# Substitutions in a nanobody against a plasmid stabilization protein

The target, a plasmid stabilization system protein from Acetobacteraceae: MRASAVLTRQARHDLRAAIQYIGTEDLAAARALNDAVLQAARRLGHNPALGARRPALADERFRFWSLPRFSYLLVYTDRVSPPRILRVLHTARDLPRFLNARQP

The starting binder, a nanobody: EVQLVESGGGVVQPGRSLRLSCAASGFTFPFLSTHWVRQAPGKGLEWIGNIWDEDLSFYNPSLKSLVTISRDDSTNTLYLQMNSLRAEDTAIYYCARGHLFSFDPRYFDYWGKGTLVTVSS

The two are predicted to dock like this:
């Protein structure tokens, strides 16, 4: 199967917000982020298991794929075909909230 | 103000089907993960499932063949369809807004008051 991973409505909203935030200072970087997400979606469609699980942050159904040049990561699931990208999160701003959500 | 109101509960005979509704206000789908959870008499909370978008749902494996979760974005309503009901399905059924990517009810931040389903001859 060659279908790229599909962004959910929330993930598209996340990406739009990221593009708008970056684009106020650097339109080329905003375009590059969008392209990196689309490229990642293609890669994850071809190999859904590439992303790492993070049991401290999320249920085992979710995987994480880093875009390190942009300080963003993707949260997706490979439990459907094609895989679904659920969130596009900023690692410094968004991720710390998620790291604290599952306190014992 | 975020509110979740369940409805559709009642007394139903074994083997029948029942559809529960959860009316949401103060937010719109699909930007939030919303879950169905139940609690049988004298038991703990049992996660049933959730929905992220029209064709993406996750279910408790033990209940997957018995339930279907759907939503109607035009009415901001979540549904739980239950089929082939048994006495053991007697419970209070809640909808709850999920927090992040946890399916653990301890991390859900908004809950309805619940709707009682009694499966009895």
């Amino acid at each position: 199967m060659r279908a790229s991973a599909v962004l959910t409505r929330q993930a598209r909203h996340d990406l739009r917000a990221a593009i708008q935030y970056i684009g106020t200072e650097d339109l080329a970087a905003a375009r590059a982020l969008n392209d990196a997400v689309l490229q990642a979606a293609r890669r994850l469609g071809h190999n859904p298991a590439l992303g790492a699980r993070r049991p401290a942050l999320a249920d085992e159904r979710f995987r994480f794929w880093s875009l390190p040049r942009f300080s963003y990561l993707l949260v997706y699931t490979d439990r459907v075909s094609p895989p679904r990208i659920l969130r596009v999160l900023h690692t410094a701003r968004d991720l710390p909230r998620f790291l604290n959500a599952r306190q014992p | 103000e975020v509110q979740l109101v369940e409805s559709g509960g009642g007394v139903v005979q074994p083997g029948r089907s029942l559809r529960l509704s959860c009316a949401a206000s103060g937010f719109t789908f699909p930007f939030l993960s919303t879950h169905w959870v139940r609690q049988a008499p004298g038991k703990g909370l049992e996660w049933i499932g959730n929905i992220w978008d029209e064709d993406l749902s996750f279910y408790n494996p033990s209940l997957k063949s018995l339930v279907t979760i759907s939503r109607d974005d035009s009415t901001n309503t979540l549904y739980l369809q239950m089929n082939s009901l048994r006495a053991e399905d007697t419970a209070i059924y809640y909808c709850a807004r999920g927090h992040l990517f946890s399916f653990d009810p301890r991390y859900f931040d908004y809950w309805g008051k619940g709707t009682l389903v009694t499966v009895s001859s």

Numbering runs sequentially along each chain, not by an antibody scheme. The binder's CDR2 loop lies against target strand residues Arg84, Leu86 and Arg87, while CDR3 reaches the target's Ala58 to Phe62 loop and C-terminal tail. All structures and outcomes here are computational predictions, not measurements.

Each trial modifies the current lead, the best design so far.

## Trial 1: Phe31→Ser/Phe58→Thr

In CDR1, Phe31 touches target Gln10; in CDR2, Phe58 rests on target Arg61, Phe62 and Thr77. The pair makes predicted binding weaker. No reliable complex emerges, perhaps because small polar side chains cannot replace the rings' packing.

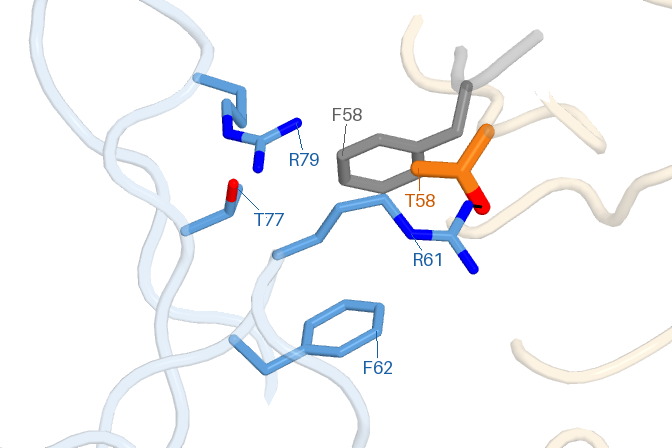
Phe58→Thr, with the old side chain gray, the new one orange, and target Arg61, Phe62, Thr77 and Arg79 blue. Here and below, any dashes link polar atoms that lie close in one sampled model; the text goes by what most predictions agree on, which may be fewer bonds.

## Trial 2: Asp53→Thr/Tyr107→His

Asp53 in CDR2 forms a salt bridge with target Arg84, and Tyr107 in CDR3 meets target Arg102 and Gln103. Swapped into the current lead, these substitutions hardly alter modelled binding and are not kept. Both positions lose their contacts, but binder Phe31 gains target Leu89, Arg97 and Phe98, which may compensate.

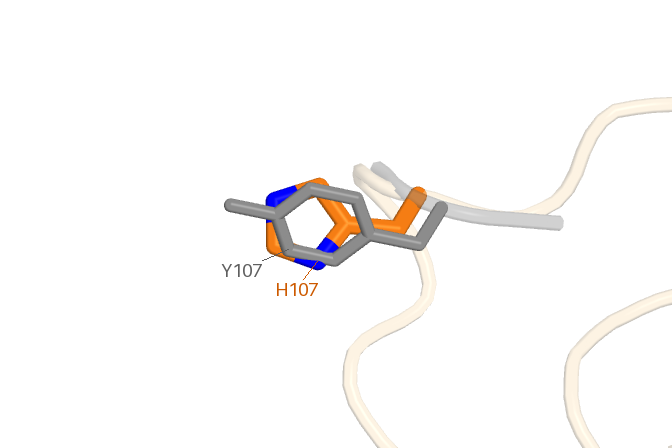
Tyr107→His, with the old binder overlaid on the new pose.

## Trial 3: Leu56→Ile/Ser102→Gly

Leu56 in CDR2 sits against target Val80, Arg84 and Leu86; Ser102 in CDR3 has no stable partner. The computed outcome is no real change in binding, so the lead stays. Ile56 loses only target Leu86, suggesting that a similar hydrophobic side chain can serve.

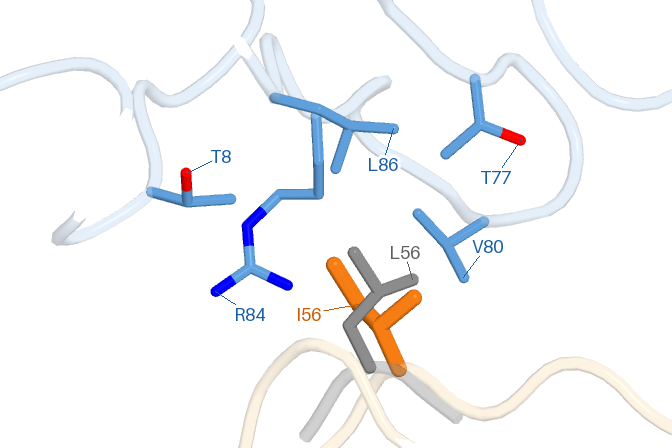
Leu56→Ile beside target Val80, Arg84 and Leu86.

## Trial 4: Leu100→Val/Ser102→Ala

Leu100 in CDR3 touches target Phe98 and Ala101, while Ser102 has no lasting contact. With both substitutions, the complex is predicted to be less stable. Its geometry is uncertain, though valine may be too short to reach the target's tail.

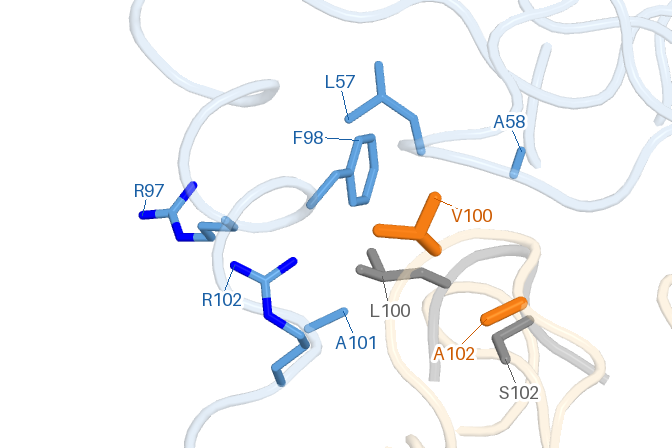
Leu100→Val/Ser102→Ala near target Ala58, Phe98 and Ala101.

## Trial 5: Pro30→Thr/His99→Arg

Pro30 in CDR1 makes no consistent contact, and His99 in CDR3 only grazes target Ala101. Binding is expected to increase, and this variant becomes the current lead. Arg99 settles against target Ala101, and binder Tyr59 gains a backbone hydrogen bond to target Arg61. Arginine's reach may help, although Thr30, still without a partner, could contribute through loop shape.

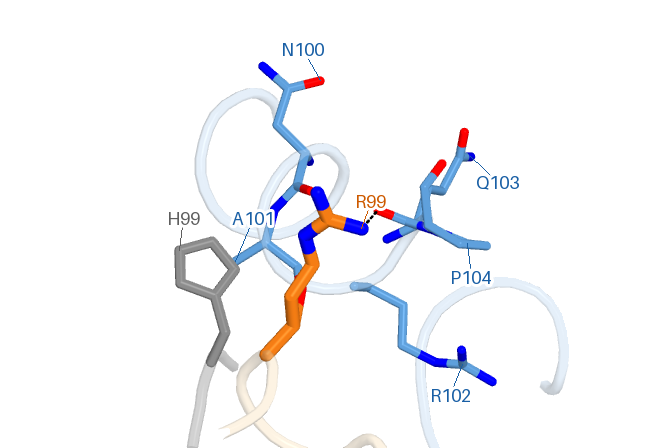
His99→Arg beside target Asn100, Ala101 and Arg102.

## Trial 6: Phe58→Glu

Binder Phe58 covers target Arg61, Phe62 and Thr77. Glutamate here makes predicted binding weaker. The binder cannot be placed reliably, suggesting that a negative charge near arginine is a poor trade for aromatic packing.

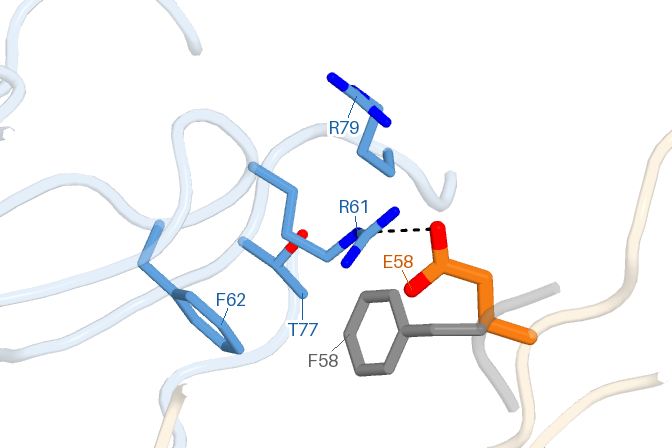
Phe58→Glu with target Arg61, Phe62, Thr77 and Arg79.

## Trial 7: Glu54→Tyr/Phe101→Leu

Glu54 in CDR2 touches target Thr8 and holds target Arg9 by a salt bridge and a hydrogen bond to its backbone. Phe101 in CDR3 nestles among target Ala58, Phe62, Val75, Arg87 and Phe98. Together, the substitutions impair modelled binding. No dependable pose results; lost charge pairing or a less well filled pocket could be responsible.

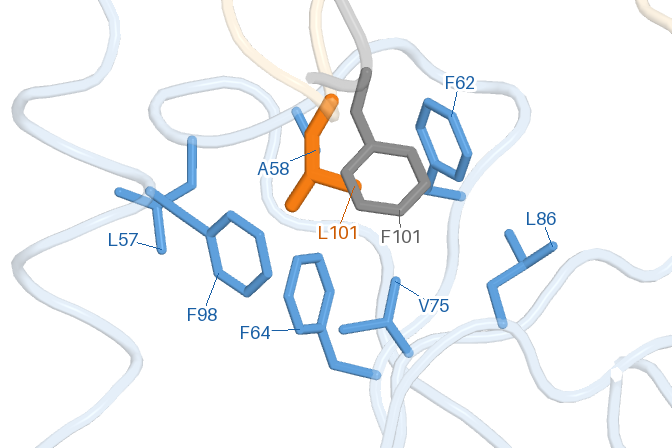
Phe101→Leu among target Ala58, Phe62, Val75 and Phe98.

## Trial 8: Phe103→Glu

Phe103 in CDR3 lies against target Asp59, Arg61 and Phe62. The predicted outcome is a large loss of binding. The pose is unresolved, but glutamate probably both sacrifices ring packing and repels target Asp59.

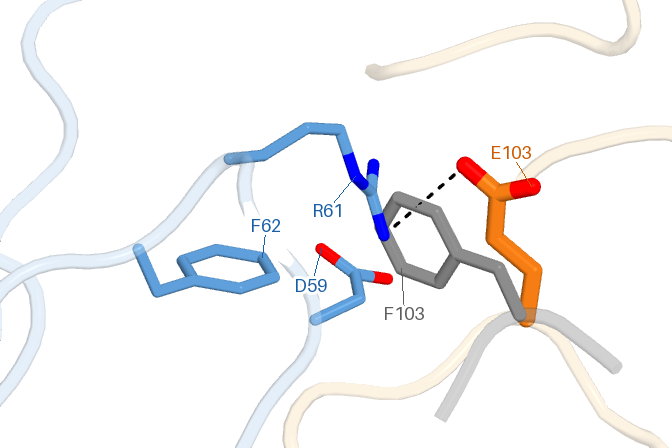
Phe103→Glu beside target Asp59, Arg61 and Phe62.

## Trial 9: Phe58→Tyr

This substitution adds a hydroxyl to the binder ring that meets target Arg61, Phe62 and Thr77. The complex is predicted to be far less stable. No convincing arrangement appears, so aromaticity alone seems insufficient: the hydroxyl may lack room or a hydrogen-bonding partner.

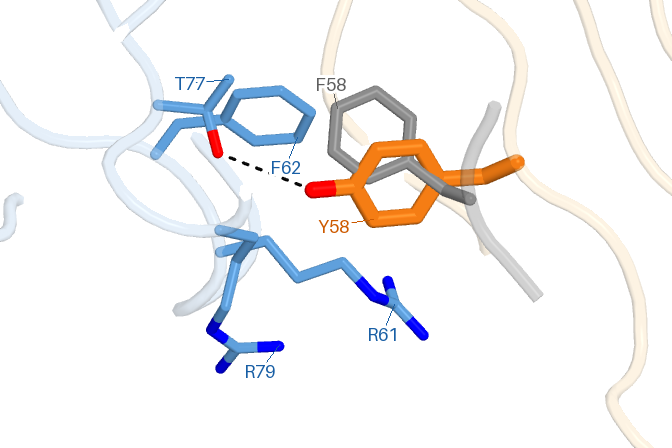
Phe58→Tyr with target Arg61, Phe62, Thr77 and Arg79.

## Trial 10: Thr34→Asp/Arg99→Asn

Thr34 in CDR1 has no regular target partner, while binder Arg99 leans on target Ala101. Binding is expected to decrease relative to the current lead. Without a trustworthy pose, the cause is open: asparagine shortens the reach, and aspartate might disturb the nanobody's own packing.

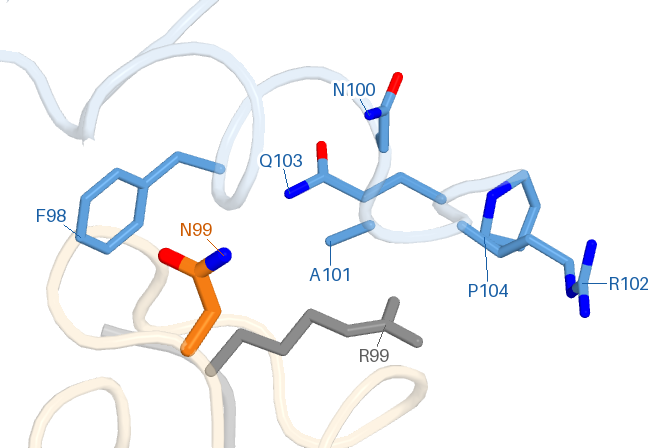
Arg99→Asn near target Asn100, Ala101 and Arg102.

## Trial 11: Glu54→Asp/Phe58→Ser

Binder Glu54 pairs with target Arg9, and binder Phe58 contacts target Arg61, Phe62 and Thr77. Shortening both makes computed binding far weaker. The binder finds no clear placement. Aspartate keeps the charge, so the missing ring is a plausible cause, though not an isolated one.

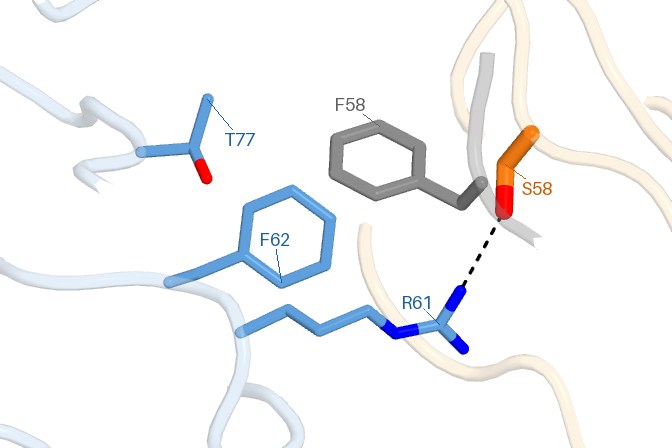
Phe58→Ser beside target Arg61, Phe62 and Thr77.

## Trial 12: Arg99→Val

Binder Arg99 reaches Ala101 in the target's tail. Swapped into the current lead, valine severely impairs predicted binding. The geometry is uncertain, but a short, branched side chain probably cannot span the gap.

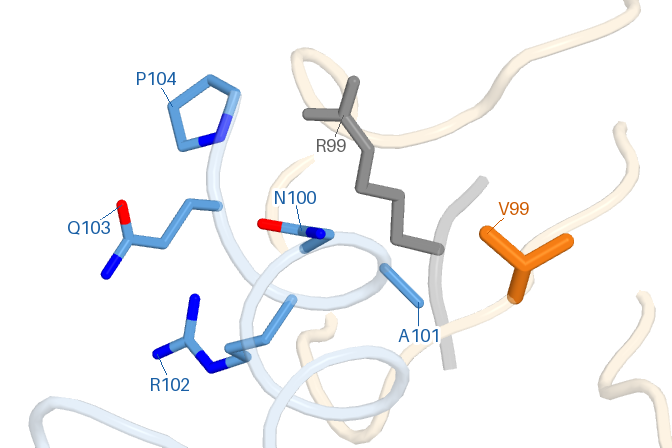
Arg99→Val overlaid on the earlier design's pose, near target Asn100, Ala101 and Arg102.

## Trial 13: Trp52→Leu

In the current lead, Trp52 of CDR2 rests on target Leu86. The modelled outcome is a large gain in binding, and the substitution is carried forward. Leu52 touches both Leu86 and Phe62 of the target, and binder Asp53 gains a hydrogen bond to target Thr8. The smaller side chain may let CDR2 seat better, even though binder Trp47 and Tyr59 lose contacts with target Arg61.

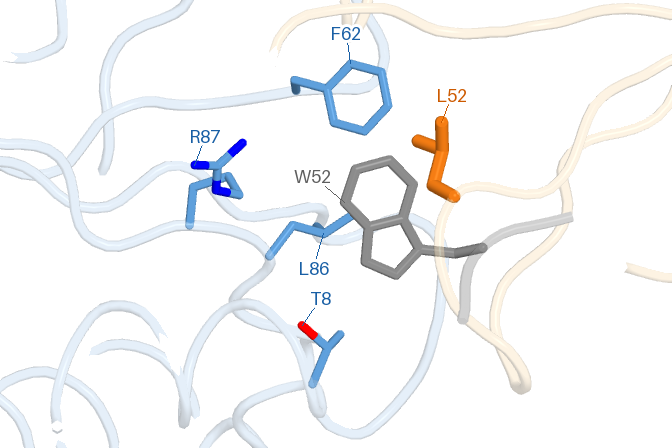
Trp52→Leu among target Thr8, Phe62, Leu86 and Arg87.

## Trial 14: Asp53→Gly/Phe101→Tyr

Binder Asp53 now hydrogen-bonds to target Thr8 and the backbone of target Arg9 and Gln10, while binder Phe101 fills its largely hydrophobic pocket. With both replaced, the complex is predicted to be much less stable. Tyr101 keeps the same partners, but Gly53 holds none, and binder Leu52 loses target Leu86. Glycine may loosen CDR2, or burying the new hydroxyl may be costly.

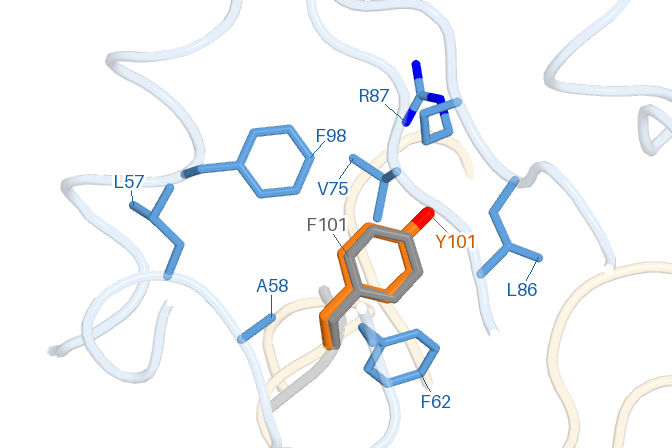
Phe101→Tyr among target Ala58, Phe62, Val75, Leu86, Arg87 and Phe98.

## Trial 15: Arg99→Asn

Binder Arg99 now lies against target Arg102, despite their like charges. With asparagine there, binding is expected to fall sharply. Asn99 merely brushes target Ala101, and binder Thr30, Phe31 and Asp53 lose contacts too. Reach appears to matter more than relieving repulsion.

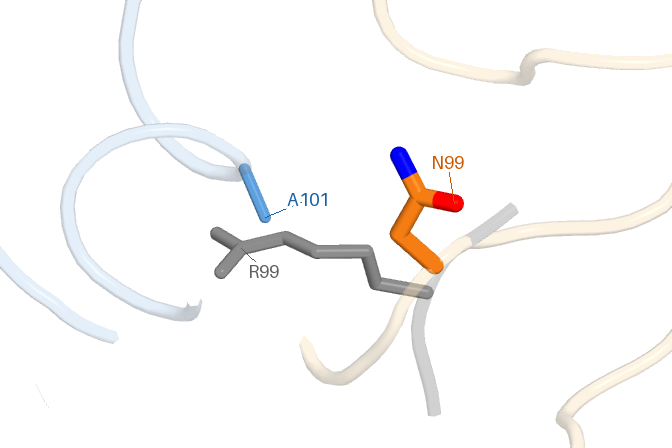
Arg99→Asn near target Ala101, with the old binder overlaid on the new pose.

## Trial 16: Phe58→Ala/Phe101→Met

Both binder rings touch target Phe62, with Phe58 extending to target Thr77 and Arg79, and Phe101 to target Val75 and Leu86. Replacing them makes predicted binding far weaker. No reliable complex forms, probably because neither tiny alanine nor flexible methionine reproduces a flat packing surface.

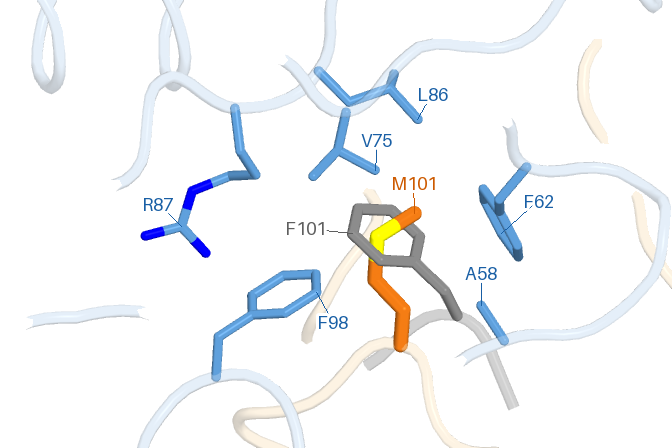
Phe101→Met among target Phe62, Val75, Leu86 and Phe98.

## Trial 17: Phe31→Tyr/Thr34→Val

In CDR1, Phe31 now touches target Arg97 and Phe98, while Thr34 has no firm contact. The pair greatly boosts modelled binding and joins the lead. Tyr31 lies against target Arg87 and Phe98 and hydrogen-bonds to target Asp94. That bond is an appealing explanation, but Val34, though still without a target partner, might improve the nanobody's internal packing.

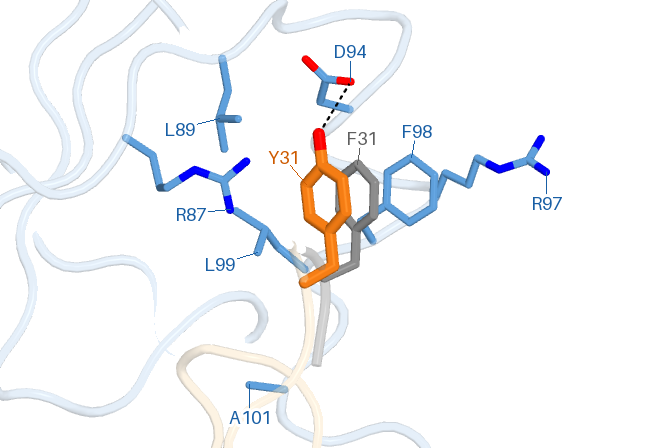
Phe31→Tyr with target Arg87, Asp94, Arg97 and Phe98.

## The final design

The best design carries Pro30→Thr/Phe31→Tyr/Thr34→Val/Trp52→Leu/His99→Arg and is predicted to bind far better than the start.

Its sequence: EVQLVESGGGVVQPGRSLRLSCAASGFTFTYLSVHWVRQAPGKGLEWIGNILDEDLSFYNPSLKSLVTISRDDSTNTLYLQMNSLRAEDTAIYYCARGRLFSFDPRYFDYWGKGTLVTVSS

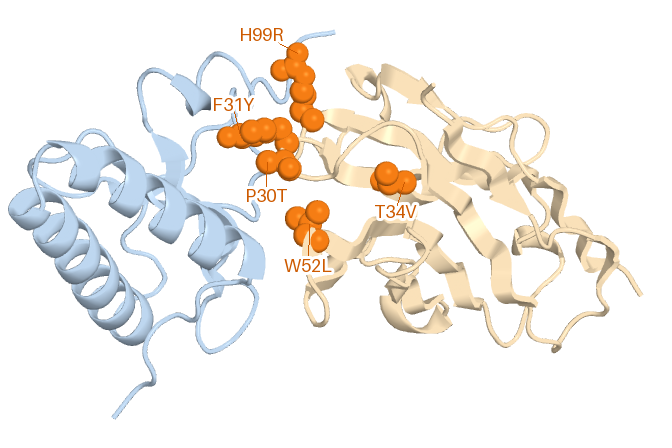
The final complex, with the target pale blue, the binder pale orange and the substituted side chains as orange spheres.

## What this target wants

The predictions favor phenylalanines at binder positions 58, 101 and 103, clustered around target Phe62. Beside them, they favor leucine over tryptophan at 52 and accept leucine or isoleucine at 56. Along the target's tail, they prefer a long arginine at binder position 99.

Paired substitutions give more tentative support to the binder's Tyr31 with Val34, to Thr30, and to keeping Leu100 and the acidic Asp53 and Glu54.

The predictions argue against replacing binder Phe58, even with tyrosine, putting glutamate at 103, or shortening the side chain at 99. Although the site is rich in arginine, trading a packed ring for a negative charge weakens computed binding wherever it is tried.